Engineer: The target is the CobE/GbiG C-terminal domain-containing protein from Pseudomonas: MPLPIPSLLIAGIGCRRGCSAEHLRALLERTLGEHGRSLAELDALASIDGKRDEPGLRQLATLLERPVHFLAPAVLHDYEPRLLSPSAVALRETGCSSVAEAAALALAERLGGGRADLLGAKRSDDRASIALARLLTERELP

The starting minibinder is: MDPLARYAFELFVRAREDPELRSRLAASFRDEYRDPDGSVTNMPRPMSREELDRIAREIDALR

Co-folded model of the target and the binder:
């Protein structure tokens, strides 16, 4: 049996074409700081498959020495009812109302084998959005 | 997910307090995996089972 993963922190990222790794890192550090977390606590990055060729996202994963997952839109679609900040614009452009929130939840549950939750609504600026998800402990499960 | 890749990632999470071990596991992040549902992961190509077992023992020795 695989070992349980006792804590897991995932950053979900949506970004415009050409968003730099430096911009993403700054937004990620700011988002983590708002929740009392650091880059060292981050276990993986997640986004949507359509962003797999974005150099900034791939460069960020390399810089942080963290794996990055690009999830299929169908996987993310199942998370629509659980999003805190859905956007009609994002839905039209990507097929997902919030890539950041959906990817964070989906990857946390996929990797953790359990239920995850968002630390809060995504943080967005003019180029990118970032959301954080954590795996719930057994005490926290409904 | 490939079972060795899953094992490597589980060790990566467990090594949170050990940046050197995390960096060694992360050095294998070279290939992409496409899951049956179409998702793409840039997870480490599984290190050998023997290498992962050595790292697991290093983690346990820190306890």
């Amino acid at each position: 049996m695989p070992l349980p993963i006792p804590s897991l922190l995932i950053a979900g990222i949506g970004c415009r074409r050409g968003c730099s790794a430096e911009h993403l890192r700054a937004l990620l550090e700011r988002t983590l700081g708002e929740h009392g977390r650091s880059l060292a606590e981050l276990d993986a990055l997640a986004s949507i498959d359509g962003k797999r060729d974005e150099p900034g996202l791939r460069q960020l994963a390399t810089l942080l020495e963290r794996p990055v997952h690009f999830l299929a839109p169908a996987v993310l679609h199942d998370y629509e009812p659980r999003l805190l900040s859905p956007s009609a614009v994002a839905l039209r452009e990507t097929g997902c109302s919030s890539v950041a929130e959906a990817a964070a939840l989906a990857l946390a549950e996929r990797l953790g084998g359990g239920r995850a939750d968002l630390l809060g609504a995504k943080r967005s600026d003019d180029r990118a959005s970032i959301a954080l998800a954590r795996l719930l402990t057994e005490r926290e499960l409904p | 997910m490939d079972p060795l890749a899953r094992y490597a990632f589980e060790l990566f999470v467990r090594a949170r307090e050990d940046p050197e071990l995390r960096s060694r596991l992360a050095a294998s992040f070279r290939d992409e995996y496409r899951d049956p549902d179409g998702s793409v992961t840039n997870m480490p190509r599984p290190m050998s089972r023997e290498e992962l077992d050595r790292i697991a023992r290093e983690i346990d020795a820190l306890r």

Analyst: Structures and outcomes alike come from computation, not experiment.

Engineer: If we make Arg14→Leu and Arg22→Tyr in the binder, do we lose affinity?

Analyst: Yes, predicted affinity falls, and no reliable pose emerges. In the starting design, Arg14 on the first helix rests against target Leu3. Arg22 on the second forms a salt bridge with target Asp43 and a hydrogen bond to the target's Ala40 backbone. Tyrosine cannot supply that charge, though either edit could be responsible.

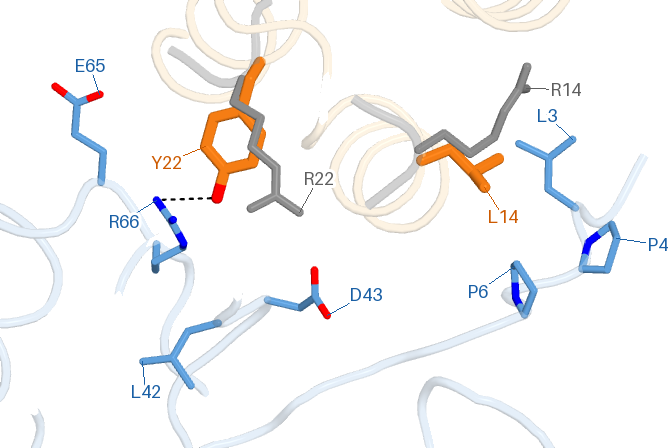
Arg14→Leu and Arg22→Tyr near target Leu3, Asp43 and Arg66, with old side chains gray, new ones orange and target residues blue. Dashes in these pictures mark polar contacts in a single prediction; the text counts only contacts that most of the models share.

Engineer: Is Arg6→Glu favourable for binding?

Analyst: No, it is predicted to be unfavourable, and the placement becomes uncertain. Arg6, on the binder's first helix, donates a hydrogen bond to the backbone of target Leu111. Glutamate cannot, which may matter in this design.

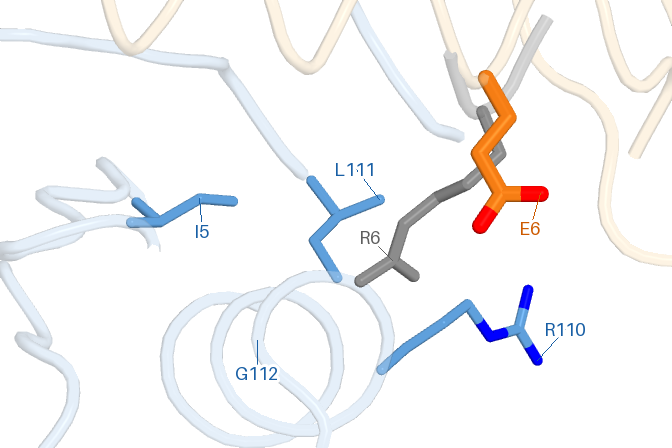
Arg6→Glu beside target Arg110, Leu111 and Gly112.

Engineer: Claim: a variant with Glu10→Leu, Arg16→Met and Asp37→His beats the running best. Agree or disagree?

Analyst: Disagree; it is predicted to bind worse, with no dependable pose. Binder Glu10 hydrogen-bonds to the backbone of target Leu3, while the loop residues Arg16 and Asp37 pair with target Asp43 and Arg110, respectively. All these charged groups go at once, so their costs cannot be separated.

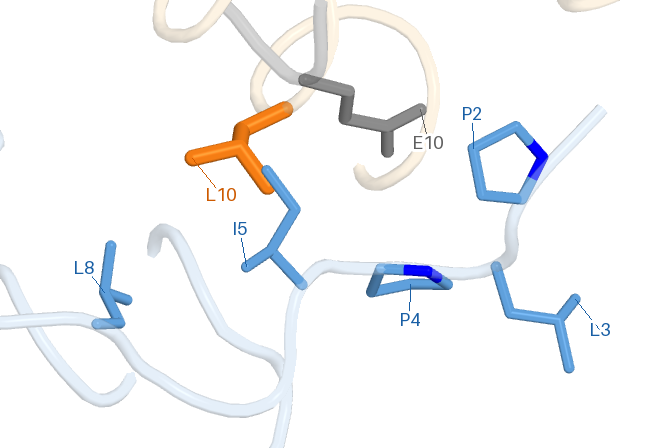
Glu10→Leu near target Pro2, Leu3 and Ile5.

Engineer: Label Arg14→Ile with Ser23→Tyr as gain, loss or neutral.

Analyst: A predicted loss, without a trustworthy pose. Isoleucine may fit target Leu3 less well than the flexible arginine, or bulky tyrosine may disrupt the hydrogen bond between binder Ser23 and target Glu65. The starting design remains the running best.

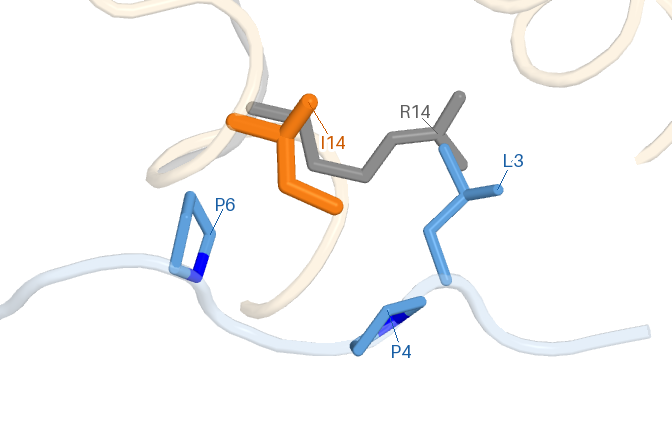
Arg14→Ile near target Leu3, Pro4 and Pro6.

Engineer: Suppose we introduce Ser23→Arg, Asp35→Leu and Arg63→Gln. What happens to binding?

Analyst: It is predicted to improve, so all three are carried forward. On the binder's second helix, Arg23 turns the hydrogen bond with target Glu65 into a salt bridge, and binder Arg16 now reaches target Glu41. Leu35 gives up a salt bridge with target Arg110, and position 63 has no lasting contact either way. The new charge pair plausibly helps, but is not isolated.

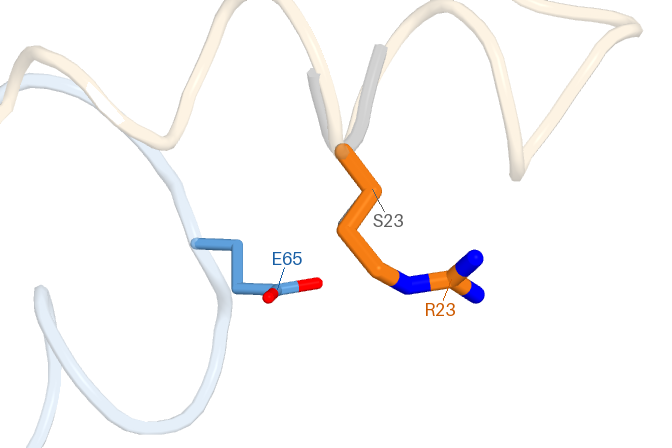
Ser23→Arg beside target Glu65.

Engineer: Do Asp18→His and Pro44→Ala cost us affinity?

Analyst: No, we gain predicted affinity, and both join the running best. Neither loop position holds a contact before or after, and binder Phe29 loses its packing against target Glu65. The contacts do not explain the gain.

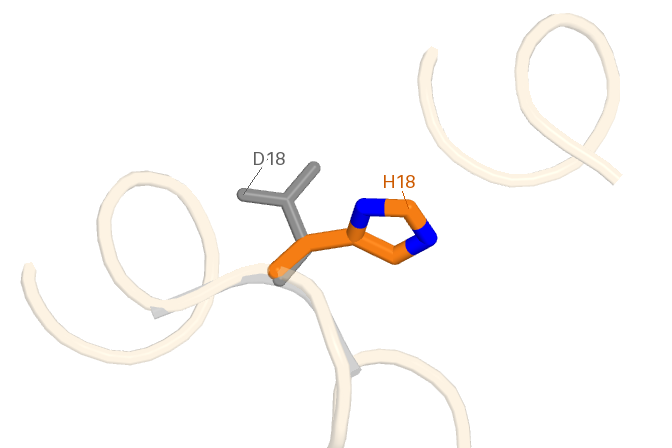
Asp18→His, with no target residue close enough to draw.

Engineer: Would Ser28→Ala be a favourable change?

Analyst: No, the prediction is strongly unfavourable. Neither side chain at this second-helix position engages the target. The hydroxyl might support the binder's own shape, but that is conjecture.

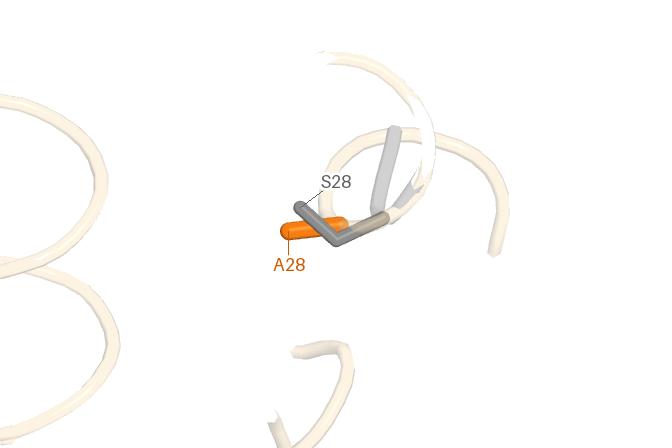
Ser28→Ala, with no target residue in range.

Engineer: Claim: Tyr33→Arg makes a better binder than the running best.

Analyst: Agreed, it is predicted to bind better, and we keep it. This first-strand position makes no persistent contact with either side chain, and binder Phe29 stops packing against target Arg66. No new contact accounts for the improvement.

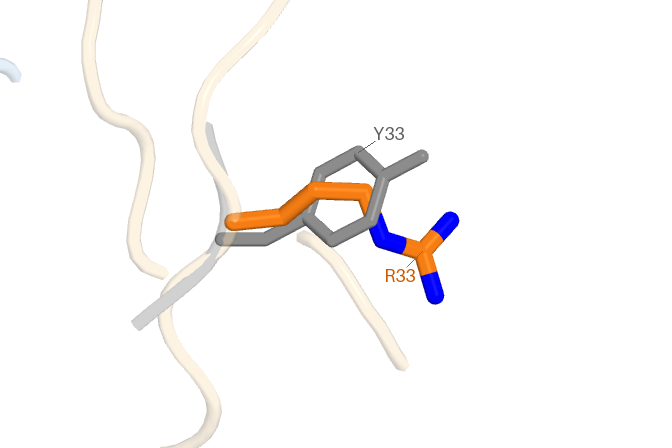
Tyr33→Arg, with no target residue nearby.

Engineer: Gain, loss or neutral for Arg16→Glu, Asp37→Ala and Val40→Ala?

Analyst: A large predicted loss, with no settled pose. Binder Arg16 bonds to target Ser7, Glu41 and Asp43, so glutamate would bring negative charge to an acidic patch. Ala37 cannot pair with target Arg110, and shrinking Val40 in the binder's second strand offers less packing against target Phe70. Any of these could contribute.

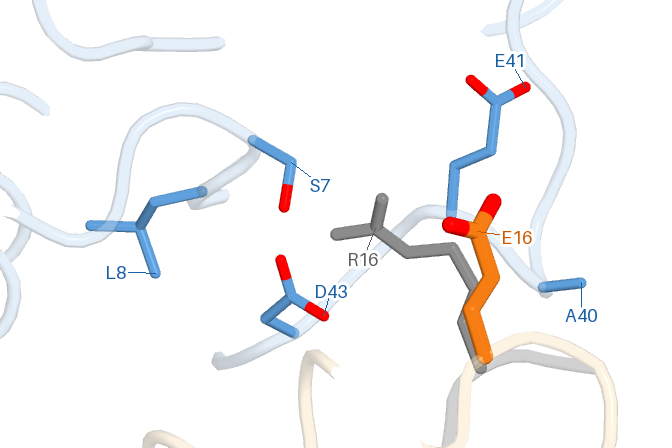
Arg16→Glu laid onto the earlier design's pose, near target Ser7, Glu41 and Asp43.

Engineer: Suppose we make Phe9→Leu and Ser39→Val. How does binding respond?

Analyst: It would probably weaken sharply, and the model cannot place the binder convincingly. Phe9, on the first helix, nestles among target Ile5, Leu8, Ala44, Pro67 and Leu111, a largely hydrophobic pocket that leucine may underfill. Ser39, on the second strand, hydrogen-bonds to the backbone of target Ala72, and valine lacks its hydroxyl.

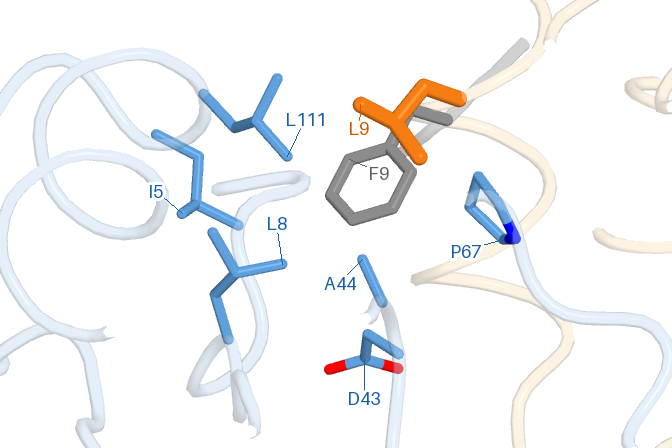
Phe9→Leu among target Ile5, Leu8, Pro67 and Leu111.

Engineer: If we make Arg6→Glu and Glu10→Gln together, do we lose affinity?

Analyst: No, predicted affinity is about the same, so the running best stands. Binder Arg6 bonds to the backbone of target Leu3, Leu111 and Gly112, whereas Glu6 only grazes target Pro2. Gln10 keeps the packing against target Ile5 and picks up a bond to the Leu3 backbone. That may compensate, but the binder has also changed elsewhere since Arg6→Glu was tried alone.

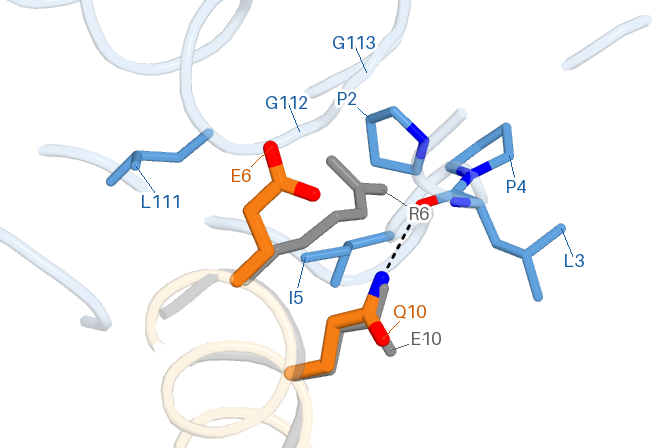
Arg6→Glu and Glu10→Gln near target Pro2, Leu3, Ile5 and Leu111.

Engineer: Is Arg6→Lys with Phe29→Ile favourable?

Analyst: No, it is computed to be very unfavourable, leaving the pose in doubt. Lysine keeps the charge but has less capacity for arginine's backbone bonding, and isoleucine removes the loop ring that lies against target Pro67. Since position 6 can tolerate glutamate in one setting, Phe29 is a reasonable suspect, though untested alone.

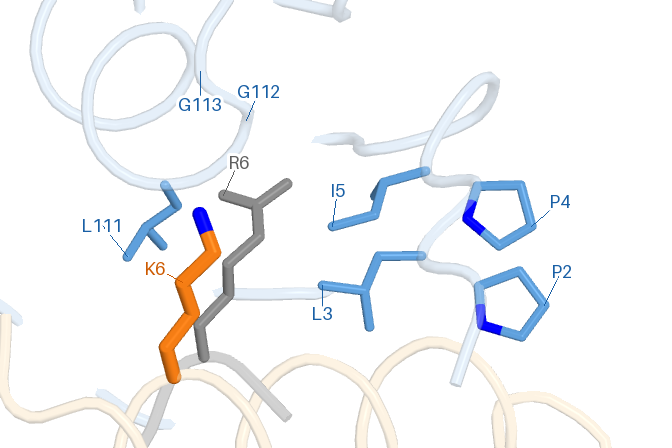
Arg6→Lys near target Leu3, Leu111 and Gly112.

Engineer: Claim: Val13→Arg, Ser39→Val and Asn42→Leu improve on the running best.

Analyst: Disagree; predicted binding is far worse, with no credible pose. Binder Val13 fits against target Ile5 and Asp43, where arginine may be too large despite its suitable charge. Val39 again lacks the hydroxyl, and Leu42 lacks the amide with which binder Asn42 bonds to the backbone of target Val68. No single culprit is identifiable.

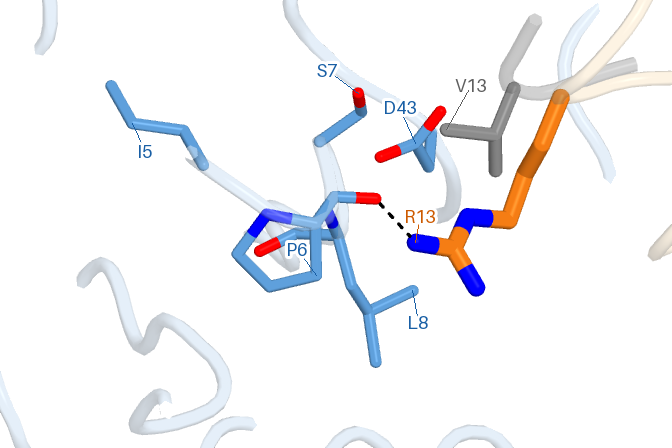
Val13→Arg near target Ile5, Leu8 and Asp43.

Engineer: How would you label Met1→Gln, Arg23→Ser and Met43→Glu?

Analyst: As a large predicted loss. Binder Met43, in a loop, packs against target Pro67, His69 and Leu111, while Glu43 holds none of these contacts, probably because a carboxylate suits that mostly nonpolar surface poorly. Its neighbour Asn42 also loses backbone pairing with target Val68. Meanwhile, Ser23 returns to a hydrogen bond with target Glu65, and Gln1 drops a faint contact with target Arg110, so the cost may be shared.

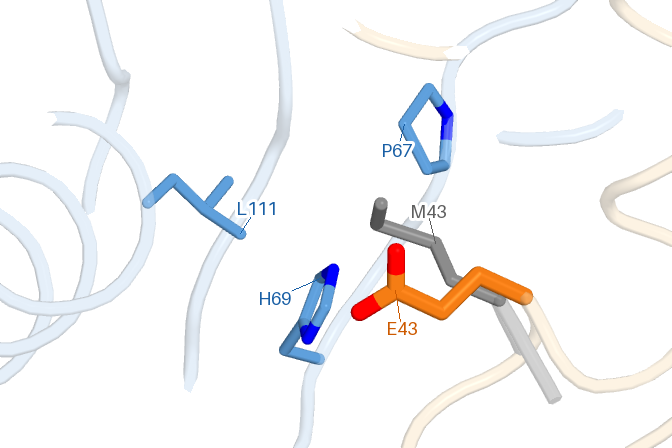
Met43→Glu beside target Pro67, His69 and Leu111.

Engineer: Suppose Glu17→Arg and Glu50→Ala are introduced. What happens?

Analyst: Binding is expected to improve, and both enter the running best. Position 17 lies in a loop and position 50 in the third helix, neither in steady contact before or after. A more positive binder might suit the target's acidic patch, but the contacts offer no explanation.

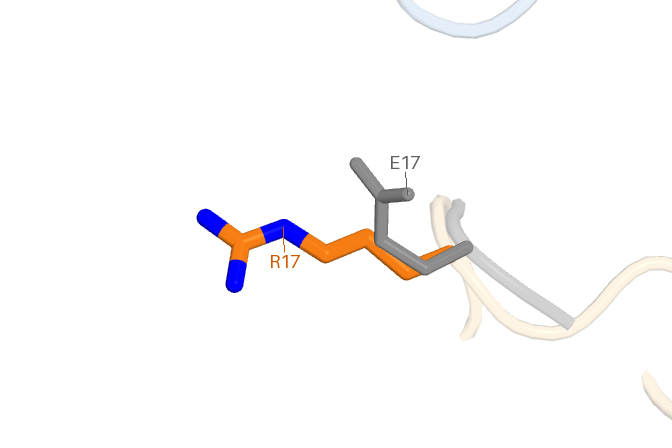
Glu17→Arg, with no target residue near enough to show.

Engineer: Do we lose affinity with Arg22→Phe and Glu32→Trp?

Analyst: Yes, predicted affinity falls steeply, and the pose is unresolved. Binder Arg22 pairs with target Asp43 and bonds to the target backbone at Ala40 and Leu42, while Glu32, in a binder loop, pairs with target Arg58. Aromatic rings cannot replace those salt bridges, although which matters more is unclear.

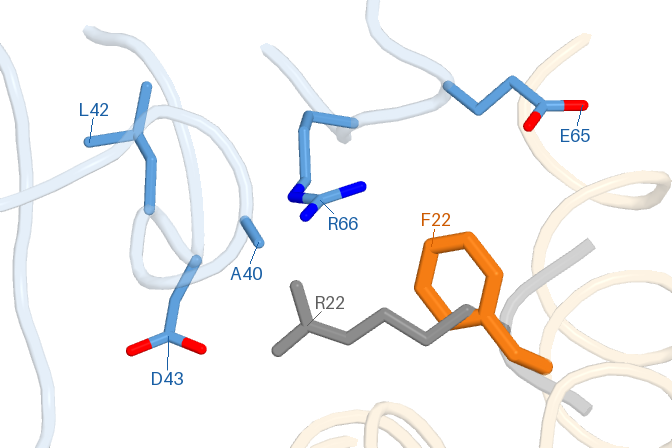
Arg22→Phe near target Ala40, Leu42 and Asp43.

Engineer: Are Gly38→Ala and Asn42→Tyr favourable together?

Analyst: No, they are predicted to be strongly unfavourable. Binder Tyr42 still touches target Pro67 but loses the bonds to target Val68, and Ala38 merely brushes target Phe70 and Leu71. New backbone bonds join binder Asp37 to target Ala72 and binder Ser39 to target Phe70, while the first helix loses packing against target Ile5. This suggests a shifted pose, which either edit could cause.

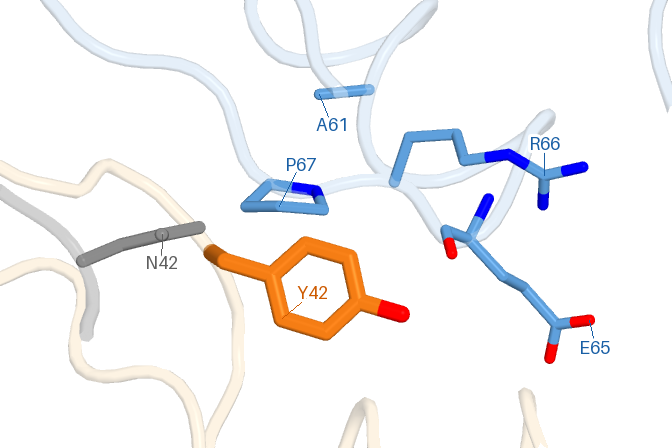
Asn42→Tyr, with the old binder laid onto the new pose, near target Glu65, Arg66 and Pro67.

Engineer: Which design is best overall?

Analyst: The one carrying Glu17→Arg, Asp18→His, Ser23→Arg, Tyr33→Arg, Asp35→Leu, Pro44→Ala, Glu50→Ala and Arg63→Gln. It has a confidently modelled interface and is predicted to bind far better than the start: MDPLARYAFELFVRARRHPELRRRLAASFRDERRLPDGSVTNMARPMSRAELDRIAREIDALQ

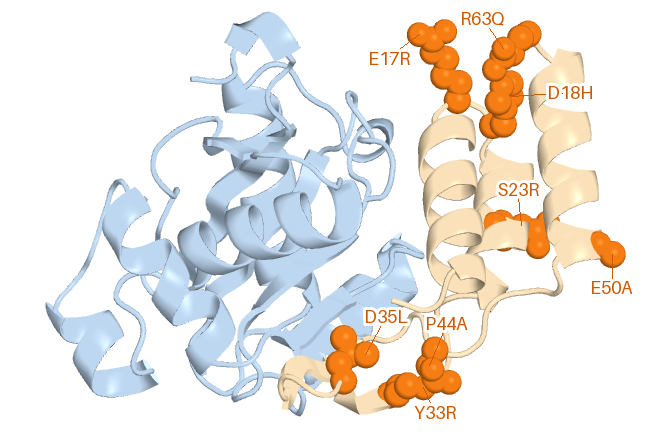
The final complex, with the target pale blue, the binder pale orange and side chains that differ from the start as orange spheres.

Engineer: What does this target want from a binder?

Analyst: The predictions favour hydrophobic binder residues at Phe9, Phe12, Val13, Phe29 and Met43, covering the target surface around Ile5, Pro67 and Leu111. They favour binder Arg16 and Arg22 facing target Asp43, and acidic Glu32 and Asp37 facing target Arg58 and Arg110. Binder Val40 and Asn42 pair with the target strand at Phe70 and Val68, supported by the small polar Ser39 and Thr41.

The gains come mostly from edits outside the direct contacts, and even Arg23's salt bridge is absent from the final model. Because most edits come in groups, individual preferences remain inferences. Still, the predictions argue against stripping the charges at binder positions 16 and 22, shrinking the rings at 9 and 29, making 39 or 42 hydrophobic, or putting a charge at 43. They also favour keeping Ser28, although it holds no contact with the target.